Mutations in an antibody Fv directed at fungal Mdm35

The target is mitochondrial distribution and morphology protein 35 (Mdm35) from Ascomycota.

Target sequence: MSASLAPECNEVKERYDTCFLKWYSEKYLRGVGADNNECADLFKSYQKCLTVAIKERGIDKLDGT

Starting Fv: VH: QVQLVQSGAEVKKPGSSVKVSCKASGGRVRLLVISWVRQAPGQGLEWMGWIVPVSGTANYAQKFQGRVIITADESSNTAYMELNSLKSEDTAVYYCAKKEFIFSPKLGHYVPIGFDIWGQGTMVTVSS VL: DIVLTQTPLSLPVSLGDQASISCRSSQSLVDSNGKSNLHWYLQKPGQSPKLLIYKGSNRFSGVPDRFSGSGSGTDFTLKISRVEAEDLGVYFCSQDKIRSPITFGAGTKLELK

Predicted structure:
């Protein structure tokens, strides 16, 4: 897991990573959780933050478009 | 980039204990999954256990249950492995290693992909 | 525990040769996602292991494309299309299937003839 292109998204990423790691240790490693639905909203918030930050920087134009 | 730097080599007598440190840099230990893996001279790799510092959860291989304690200290950014009641068979290089994760679009969350960063190893010699 | 059997245990080569290393698991390594929890590492002399291939066939970041992994379930293969001097060392497969302790194969030593 690496730092994002957008430092302003680091806090929401840390919230997601914390949620994921608690689920990983308490459920996944114990074999009681096949899917991680409990952190899905935090991940969507992180994705939304990245989408806004990339658009504001114009990084999508760096793909030759 | 995360790096893991381990404490120096140790020579121990049977029946004693050893505590090996694993200091993280380039990232916070609280957001890592750290395993301890050992390698006896001329032999393969043996997993000992994991810690997830943010939850305080540690898990140990059955062979080591009751003899190994894995901890992490957020203030020093360091993970530790303590092995008690040492025997000559415990002579090995001890590694700490960080589990890596990648995002799975199909699942909508991270999945583990093995150990991407390893410490340099700590030789522990147990002899009379 | 899940046993990983590597063959061969020693693989002498000349530089430029193709190399092929097998890893066989005593149990299926397929997860609920249909992917296999099998990874490949290289340990060069005097060094820590380095991740090469994850989930059977995916090259880790910075790994040259001469390394490829294949297989699923219980049978896995690591191939090196043209061996270079920096590829010499011991190759391990490893599994991290859920609810099982992590295990490693005994290793395959890639060495010059």

The site is a helical stretch from Lys13 to Arg30, together with the following loop, the N-terminus and a second helix bearing Phe43. Antibody residues are marked HC (heavy chain) or LC (light chain), and unmarked residues belong to the target. Numbering is sequential along each chain. All structures and outcomes here are computed, not measured. Each mutant is built on and compared with the working design, the best so far, which is initially the starting Fv.

HC L31F/T57R alters a CDR-H1 leucine lying against Glu14 and Leu21 and a CDR-H2 threonine touching Ser25. Predicted affinity is essentially unchanged, and the working design stays. HC Phe31 keeps the leucine's partners, while HC Arg57 reaches Glu26 but nears the like charge of Arg30. Both positions seem to have room for larger side chains.

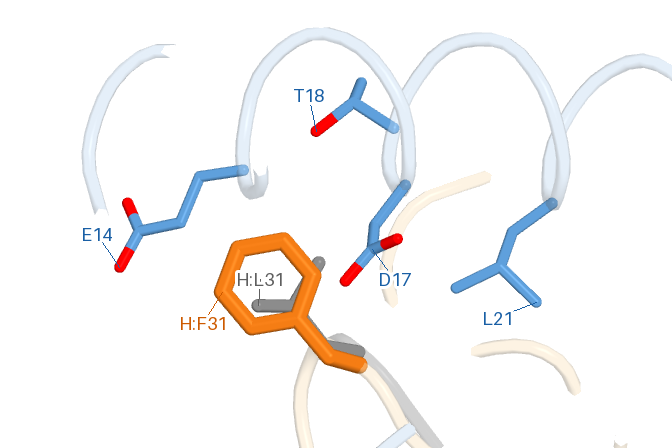
HC L31F is shown with Glu14, Asp17, Thr18 and Leu21, with the old side chain gray, the new one orange and target residues blue. The close-ups each come from a single predicted structure, whose polar contacts are dashed; the text goes by what most predictions agree on, which may be fewer bonds.

HC S55P with LC I98V replaces a serine that contacts Lys22 and hydrogen-bonds to Ser25, and an isoleucine resting on Tyr28. Predicted binding is much weaker, and the mutant is dropped. HC Pro55 only grazes the helix, HC Val54 and HC Thr57 lose their contacts, and LC Val98 falls short of Tyr28. Proline cannot donate a hydrogen bond and may also distort CDR-H2.

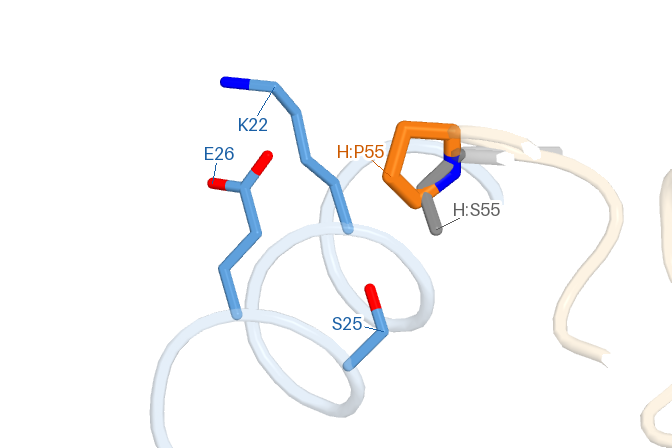
HC S55P is shown with Lys22, Ser25 and Glu26.

HC T57I/Y110N changes the threonine beside Ser25 and a CDR-H3 tyrosine that touches Met1, Tyr16 and Phe20 and hydrogen-bonds to Asp17. The pair is predicted to be tolerated, without displacing the working design. HC Ile57 adds Glu26, while HC Asn110 retains only Phe20. The tyrosine may matter less than its contacts suggest, or the isoleucine may compensate.

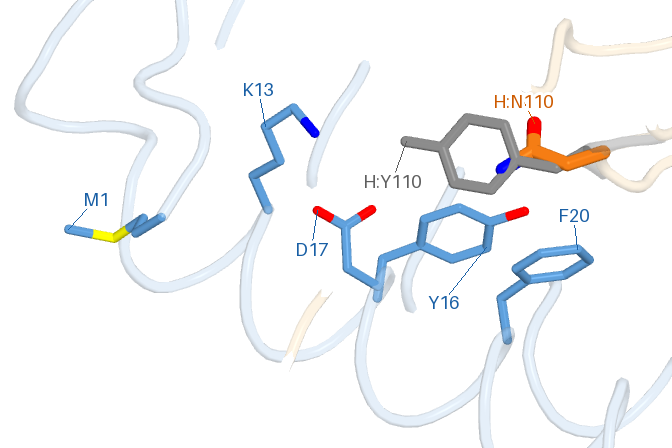
HC Y110N is shown with Met1, Lys13, Tyr16, Asp17 and Phe20.

In HC E100I/P112Y, the original glutamate hydrogen-bonds to the Met1 backbone and the proline sits against Tyr28. This mutant is inferior by the score and is set aside. Neither new residue holds a stable contact, although HC Lys99 gains a hydrogen bond to Tyr24. Isoleucine lacks the polar group, and removing proline may loosen CDR-H3.

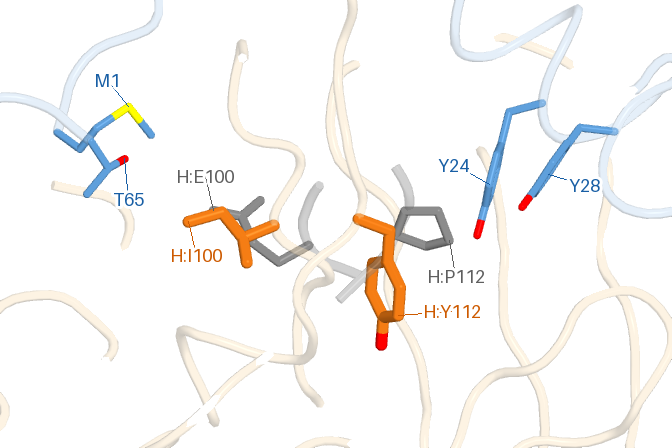
HC E100I/P112Y is shown with Met1, Tyr24, Tyr28 and Thr65.

HC F101L/F103Y alters two CDR-H3 rings, the first against Met1, Phe20 and Tyr24, the second against Phe43. The mutations are predicted to weaken binding and are not kept. HC Tyr103 still meets Phe43, but HC Leu101 loses Tyr24. Leucine is probably too small to span this aromatic patch.

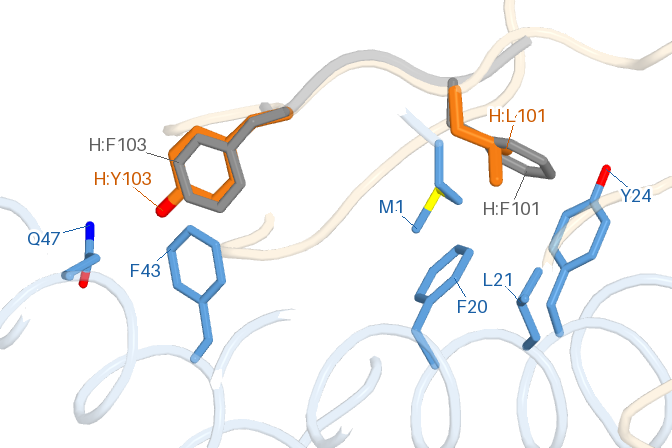
HC F101L/F103Y is shown with Met1, Phe20, Leu21, Tyr24, Phe43 and Gln47.

HC R30T/F101L combines the same substitution on that patch with replacement of an arginine that brushes Thr18 and Leu21. Predicted affinity is lower, so the working design stands. HC Thr30 remains peripheral, and HC Leu101 now holds Tyr24 but loses Met1 and Phe20. Neither leucine mutant covers the whole patch, which supports a need for the ring.

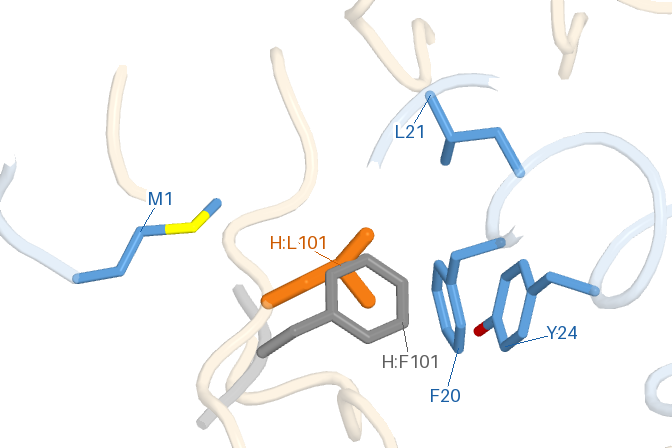
HC F101L is shown with Met1, Phe20, Leu21 and Tyr24.

HC V52G/Y110W replaces a CDR-H2 valine seated on Leu21 and Ser25, along with the tyrosine bonded to Asp17. The combination is predicted to be severely damaging and is discarded. The complex cannot be modelled with confidence, so contacts offer no explanation. A gap left by glycine or crowding by tryptophan is conceivable.

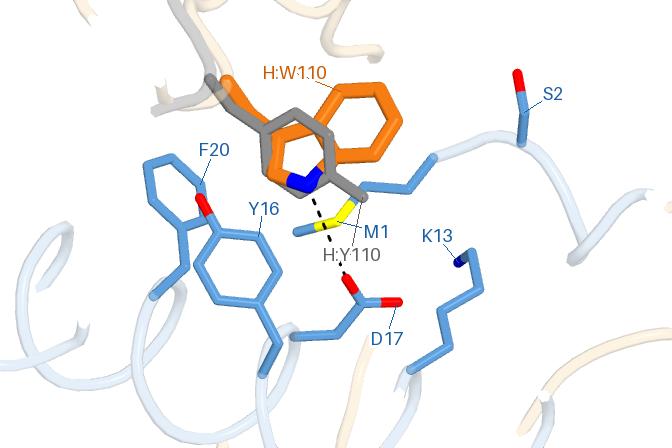
HC Y110W is shown with Met1, Ser2, Lys13, Tyr16, Asp17 and Phe20.

HC P105L with LC R99L changes a proline with no lasting target contact and an arginine touching Gly31. The score rates the mutant about level with the working design, which is retained. HC Leu105 meets Gln47, LC Leu99 meets Leu29, and HC Phe103 adds Tyr16 and Tyr46. However, HC His109 leaves Trp23 and Asn36, and LC Ile98 leaves Tyr28, so gains and losses plausibly cancel.

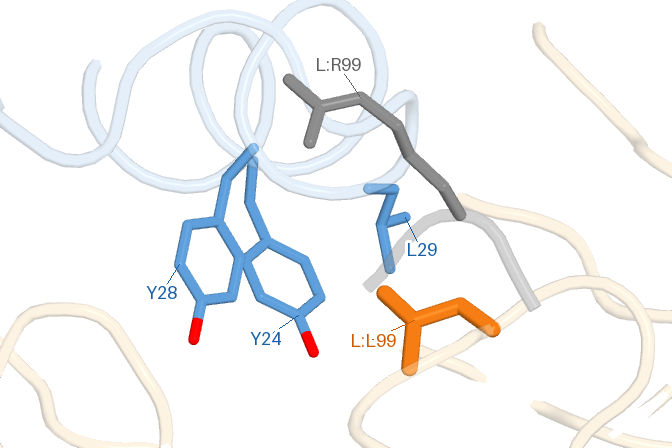
LC R99L is shown with Tyr24, Tyr28 and Leu29, with the old binder laid onto the new pose.

HC V52S with LC I98D puts polar groups in place of the valine on Leu21 and Ser25 and the isoleucine on Tyr28. Predicted binding is weaker, and neither mutation is kept. LC Asp98 hydrogen-bonds to Tyr28, but HC Ser52 hardly reaches the helix and HC Leu31 loses Leu21. The new bond apparently does not repay the lost nonpolar packing.

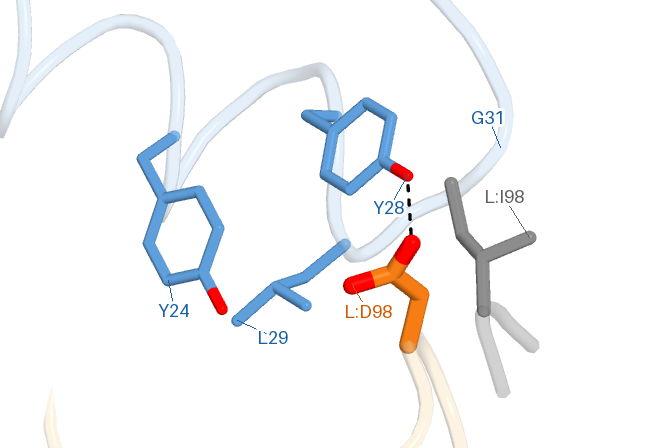
LC I98D is shown with Tyr24, Tyr28, Leu29 and Gly31.

HC F101V/P112V replaces the ring on Met1, Phe20 and Tyr24 and the proline on Tyr28. This mutant is far inferior by the score and is rejected. HC Val101 keeps only Phe20, and HC Val112 shifts to Phe20 and Tyr24. As with leucine, a smaller residue at HC 101 seems to underfill the patch, though the proline's removal may share the blame.

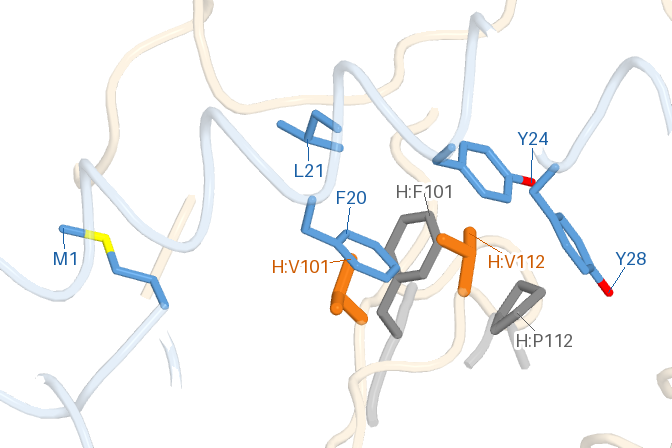
HC F101V/P112V is shown with Met1, Phe20, Leu21, Tyr24 and Tyr28.

HC H109I/Y110I alters the histidine against Trp23 and Asn36 and the adjacent tyrosine bonded to Asp17. The pair is predicted to be damaging, leaving the working design in place. HC Ile109 makes no persistent contact, and HC Ile110 holds only Phe20. Asparagine at HC 110 was similarly limited in a tolerated mutant, so suspicion falls on HC Ile109, a nonpolar residue beside a polar loop.

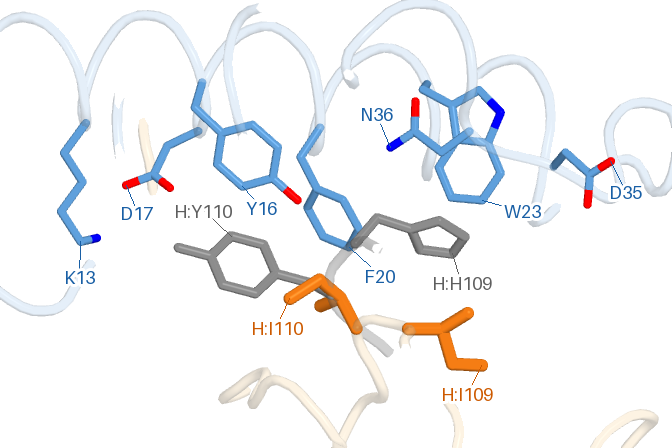
HC H109I/Y110I is shown with Lys13, Tyr16, Asp17, Phe20, Trp23, Asp35 and Asn36.

HC H109Q with LC N33H changes the same histidine on Trp23 and Asn36, plus a CDR-L1 asparagine that does not engage the target. The mutations are predicted to strengthen binding, and this becomes the working design. HC Gln109 hydrogen-bonds to the backbone of Ala34 and Asn36, while LC His33 touches Ala34 and hydrogen-bonds to Asp35. HC Phe101 also gains Leu21, and HC Pro112 gains Tyr24. The loop's exposed polar groups probably suit both new residues, whose contributions cannot be separated.

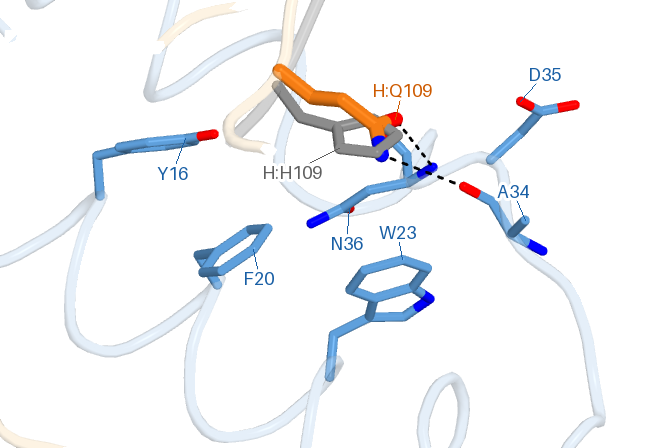
HC H109Q is shown with Tyr16, Phe20, Trp23, Ala34, Asp35 and Asn36.

HC Y110E with LC S32R replaces the tyrosine, now hydrogen-bonded to Asp17 and through a backbone bond to Tyr16, and a serine skimming Ala34. Predicted affinity is lower, and the mutant is not adopted. LC Arg32 settles against Ala34. HC Glu110 contacts Met1, Tyr16 and Phe20 but loses both hydrogen bonds and lies near Asp17, where charge repulsion is likely.

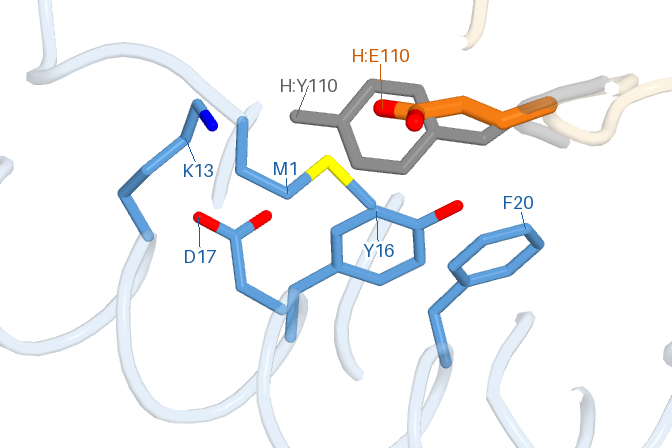
HC Y110E is shown with Met1, Lys13, Tyr16, Asp17 and Phe20.

HC K99R/Y110R changes a lysine in faint contact with Tyr24 and the tyrosine bonded to Tyr16 and Asp17. The predicted effect is neutral, so the working design continues. HC Arg99 hydrogen-bonds to Tyr24, and HC Arg110 keeps the backbone bond to Tyr16 and forms a salt bridge with Asp17. Repulsion from nearby Lys13 may offset these interactions.

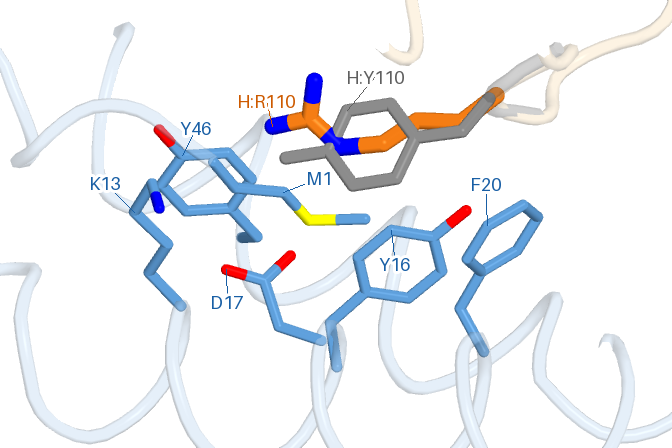
HC Y110R is shown with Met1, Lys13, Tyr16, Asp17, Phe20 and Tyr46.

HC F103I with LC K35A replaces the ring against Phe43 and a CDR-L1 lysine with no consistent target contact. The mutant is superior by the score and becomes the working design. HC Ile103 still lies on Phe43, and LC Ala35 stays clear of the target. The contacts do not explain the gain, which could come from either mutation.

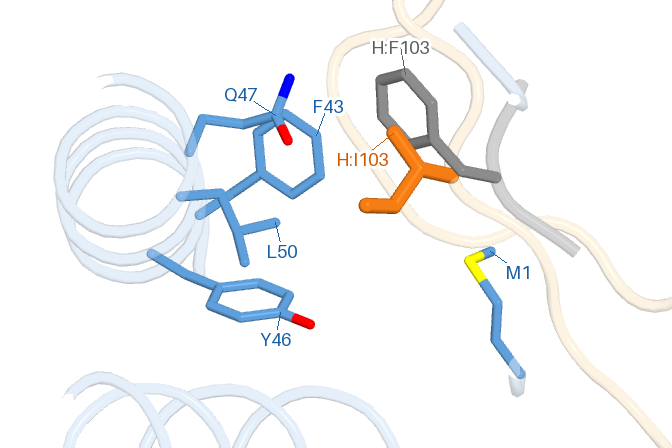
HC F103I is shown with Met1, Phe43, Tyr46, Gln47 and Leu50.

HC L31I/Y110F alters the leucine on Glu14 and Leu21 and removes the hydroxyl from the tyrosine bonded to Asp17. Predicted binding is much weaker, and the mutant is dropped. HC Ile31 trades its partners for a backbone hydrogen bond with Met1. HC Phe110 loses Asp17 and extends to Met1, Lys13, Phe43 and Tyr46. Since HC Asn110 also lacked the Asp17 bond in a tolerated mutant, a shifted pose is a likelier cause than that loss alone.

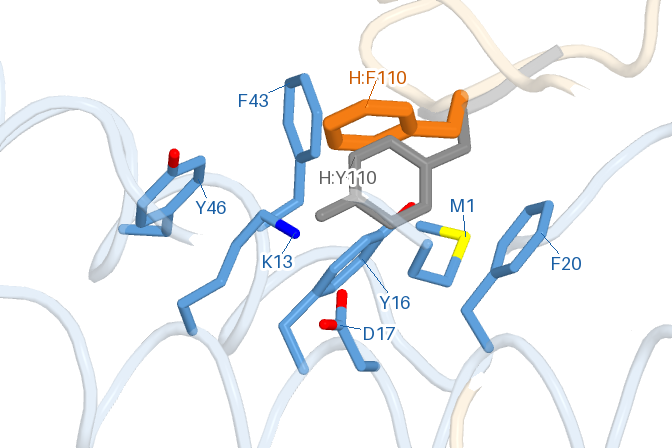
HC L31I/Y110F is shown with Met1, Lys13, Tyr16, Asp17, Phe20, Phe43 and Tyr46.

The best design overall carries HC F103I/H109Q and LC N33H/K35A. It is far superior to the starting Fv by the score, and its interface is modelled with confidence.

Final Fv: VH: QVQLVQSGAEVKKPGSSVKVSCKASGGRVRLLVISWVRQAPGQGLEWMGWIVPVSGTANYAQKFQGRVIITADESSNTAYMELNSLKSEDTAVYYCAKKEFIISPKLGQYVPIGFDIWGQGTMVTVSS VL: DIVLTQTPLSLPVSLGDQASISCRSSQSLVDSHGASNLHWYLQKPGQSPKLLIYKGSNRFSGVPDRFSGSGSGTDFTLKISRVEAEDLGVYFCSQDKIRSPITFGAGTKLELK

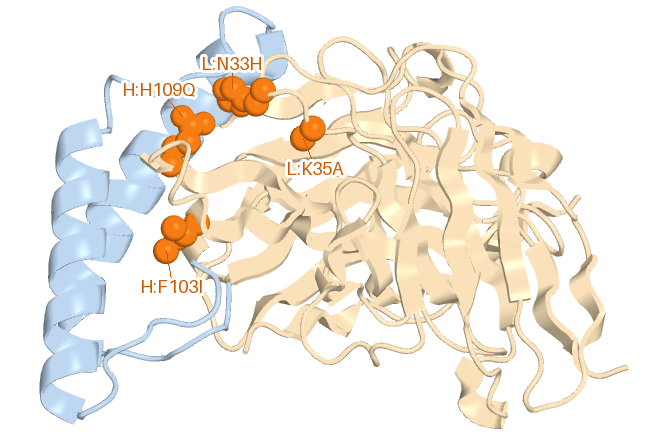
The whole final complex is shown with the target pale blue, the binder pale orange and side chains that differ from the start as orange spheres.

The predictions favor a binder that covers the hydrophobic helix face and meets its edges with polar groups, although paired mutations leave each preference an inference. The core calls for an aromatic ring at HC 101 against Phe20, Leu21 and Tyr24, valine at HC 52 on Leu21, and HC Pro112 and LC Ile98 on Tyr28. Leucine suits HC 31, and isoleucine suffices at HC 103 against Phe43. Around this core, the favored hydrogen bonds join HC Ser55 to Ser25, HC Glu100 to Met1, and HC Gln109 and LC His33 to the Ala34–Asn36 loop. HC 110 accepts tyrosine, arginine or asparagine, all side chains able to donate hydrogen bonds, and HC 57 appears permissive. The predictions argue against shrinking HC 52 or HC 101, proline at HC 55, isoleucine at HC 109, and a negative charge beside Asp17.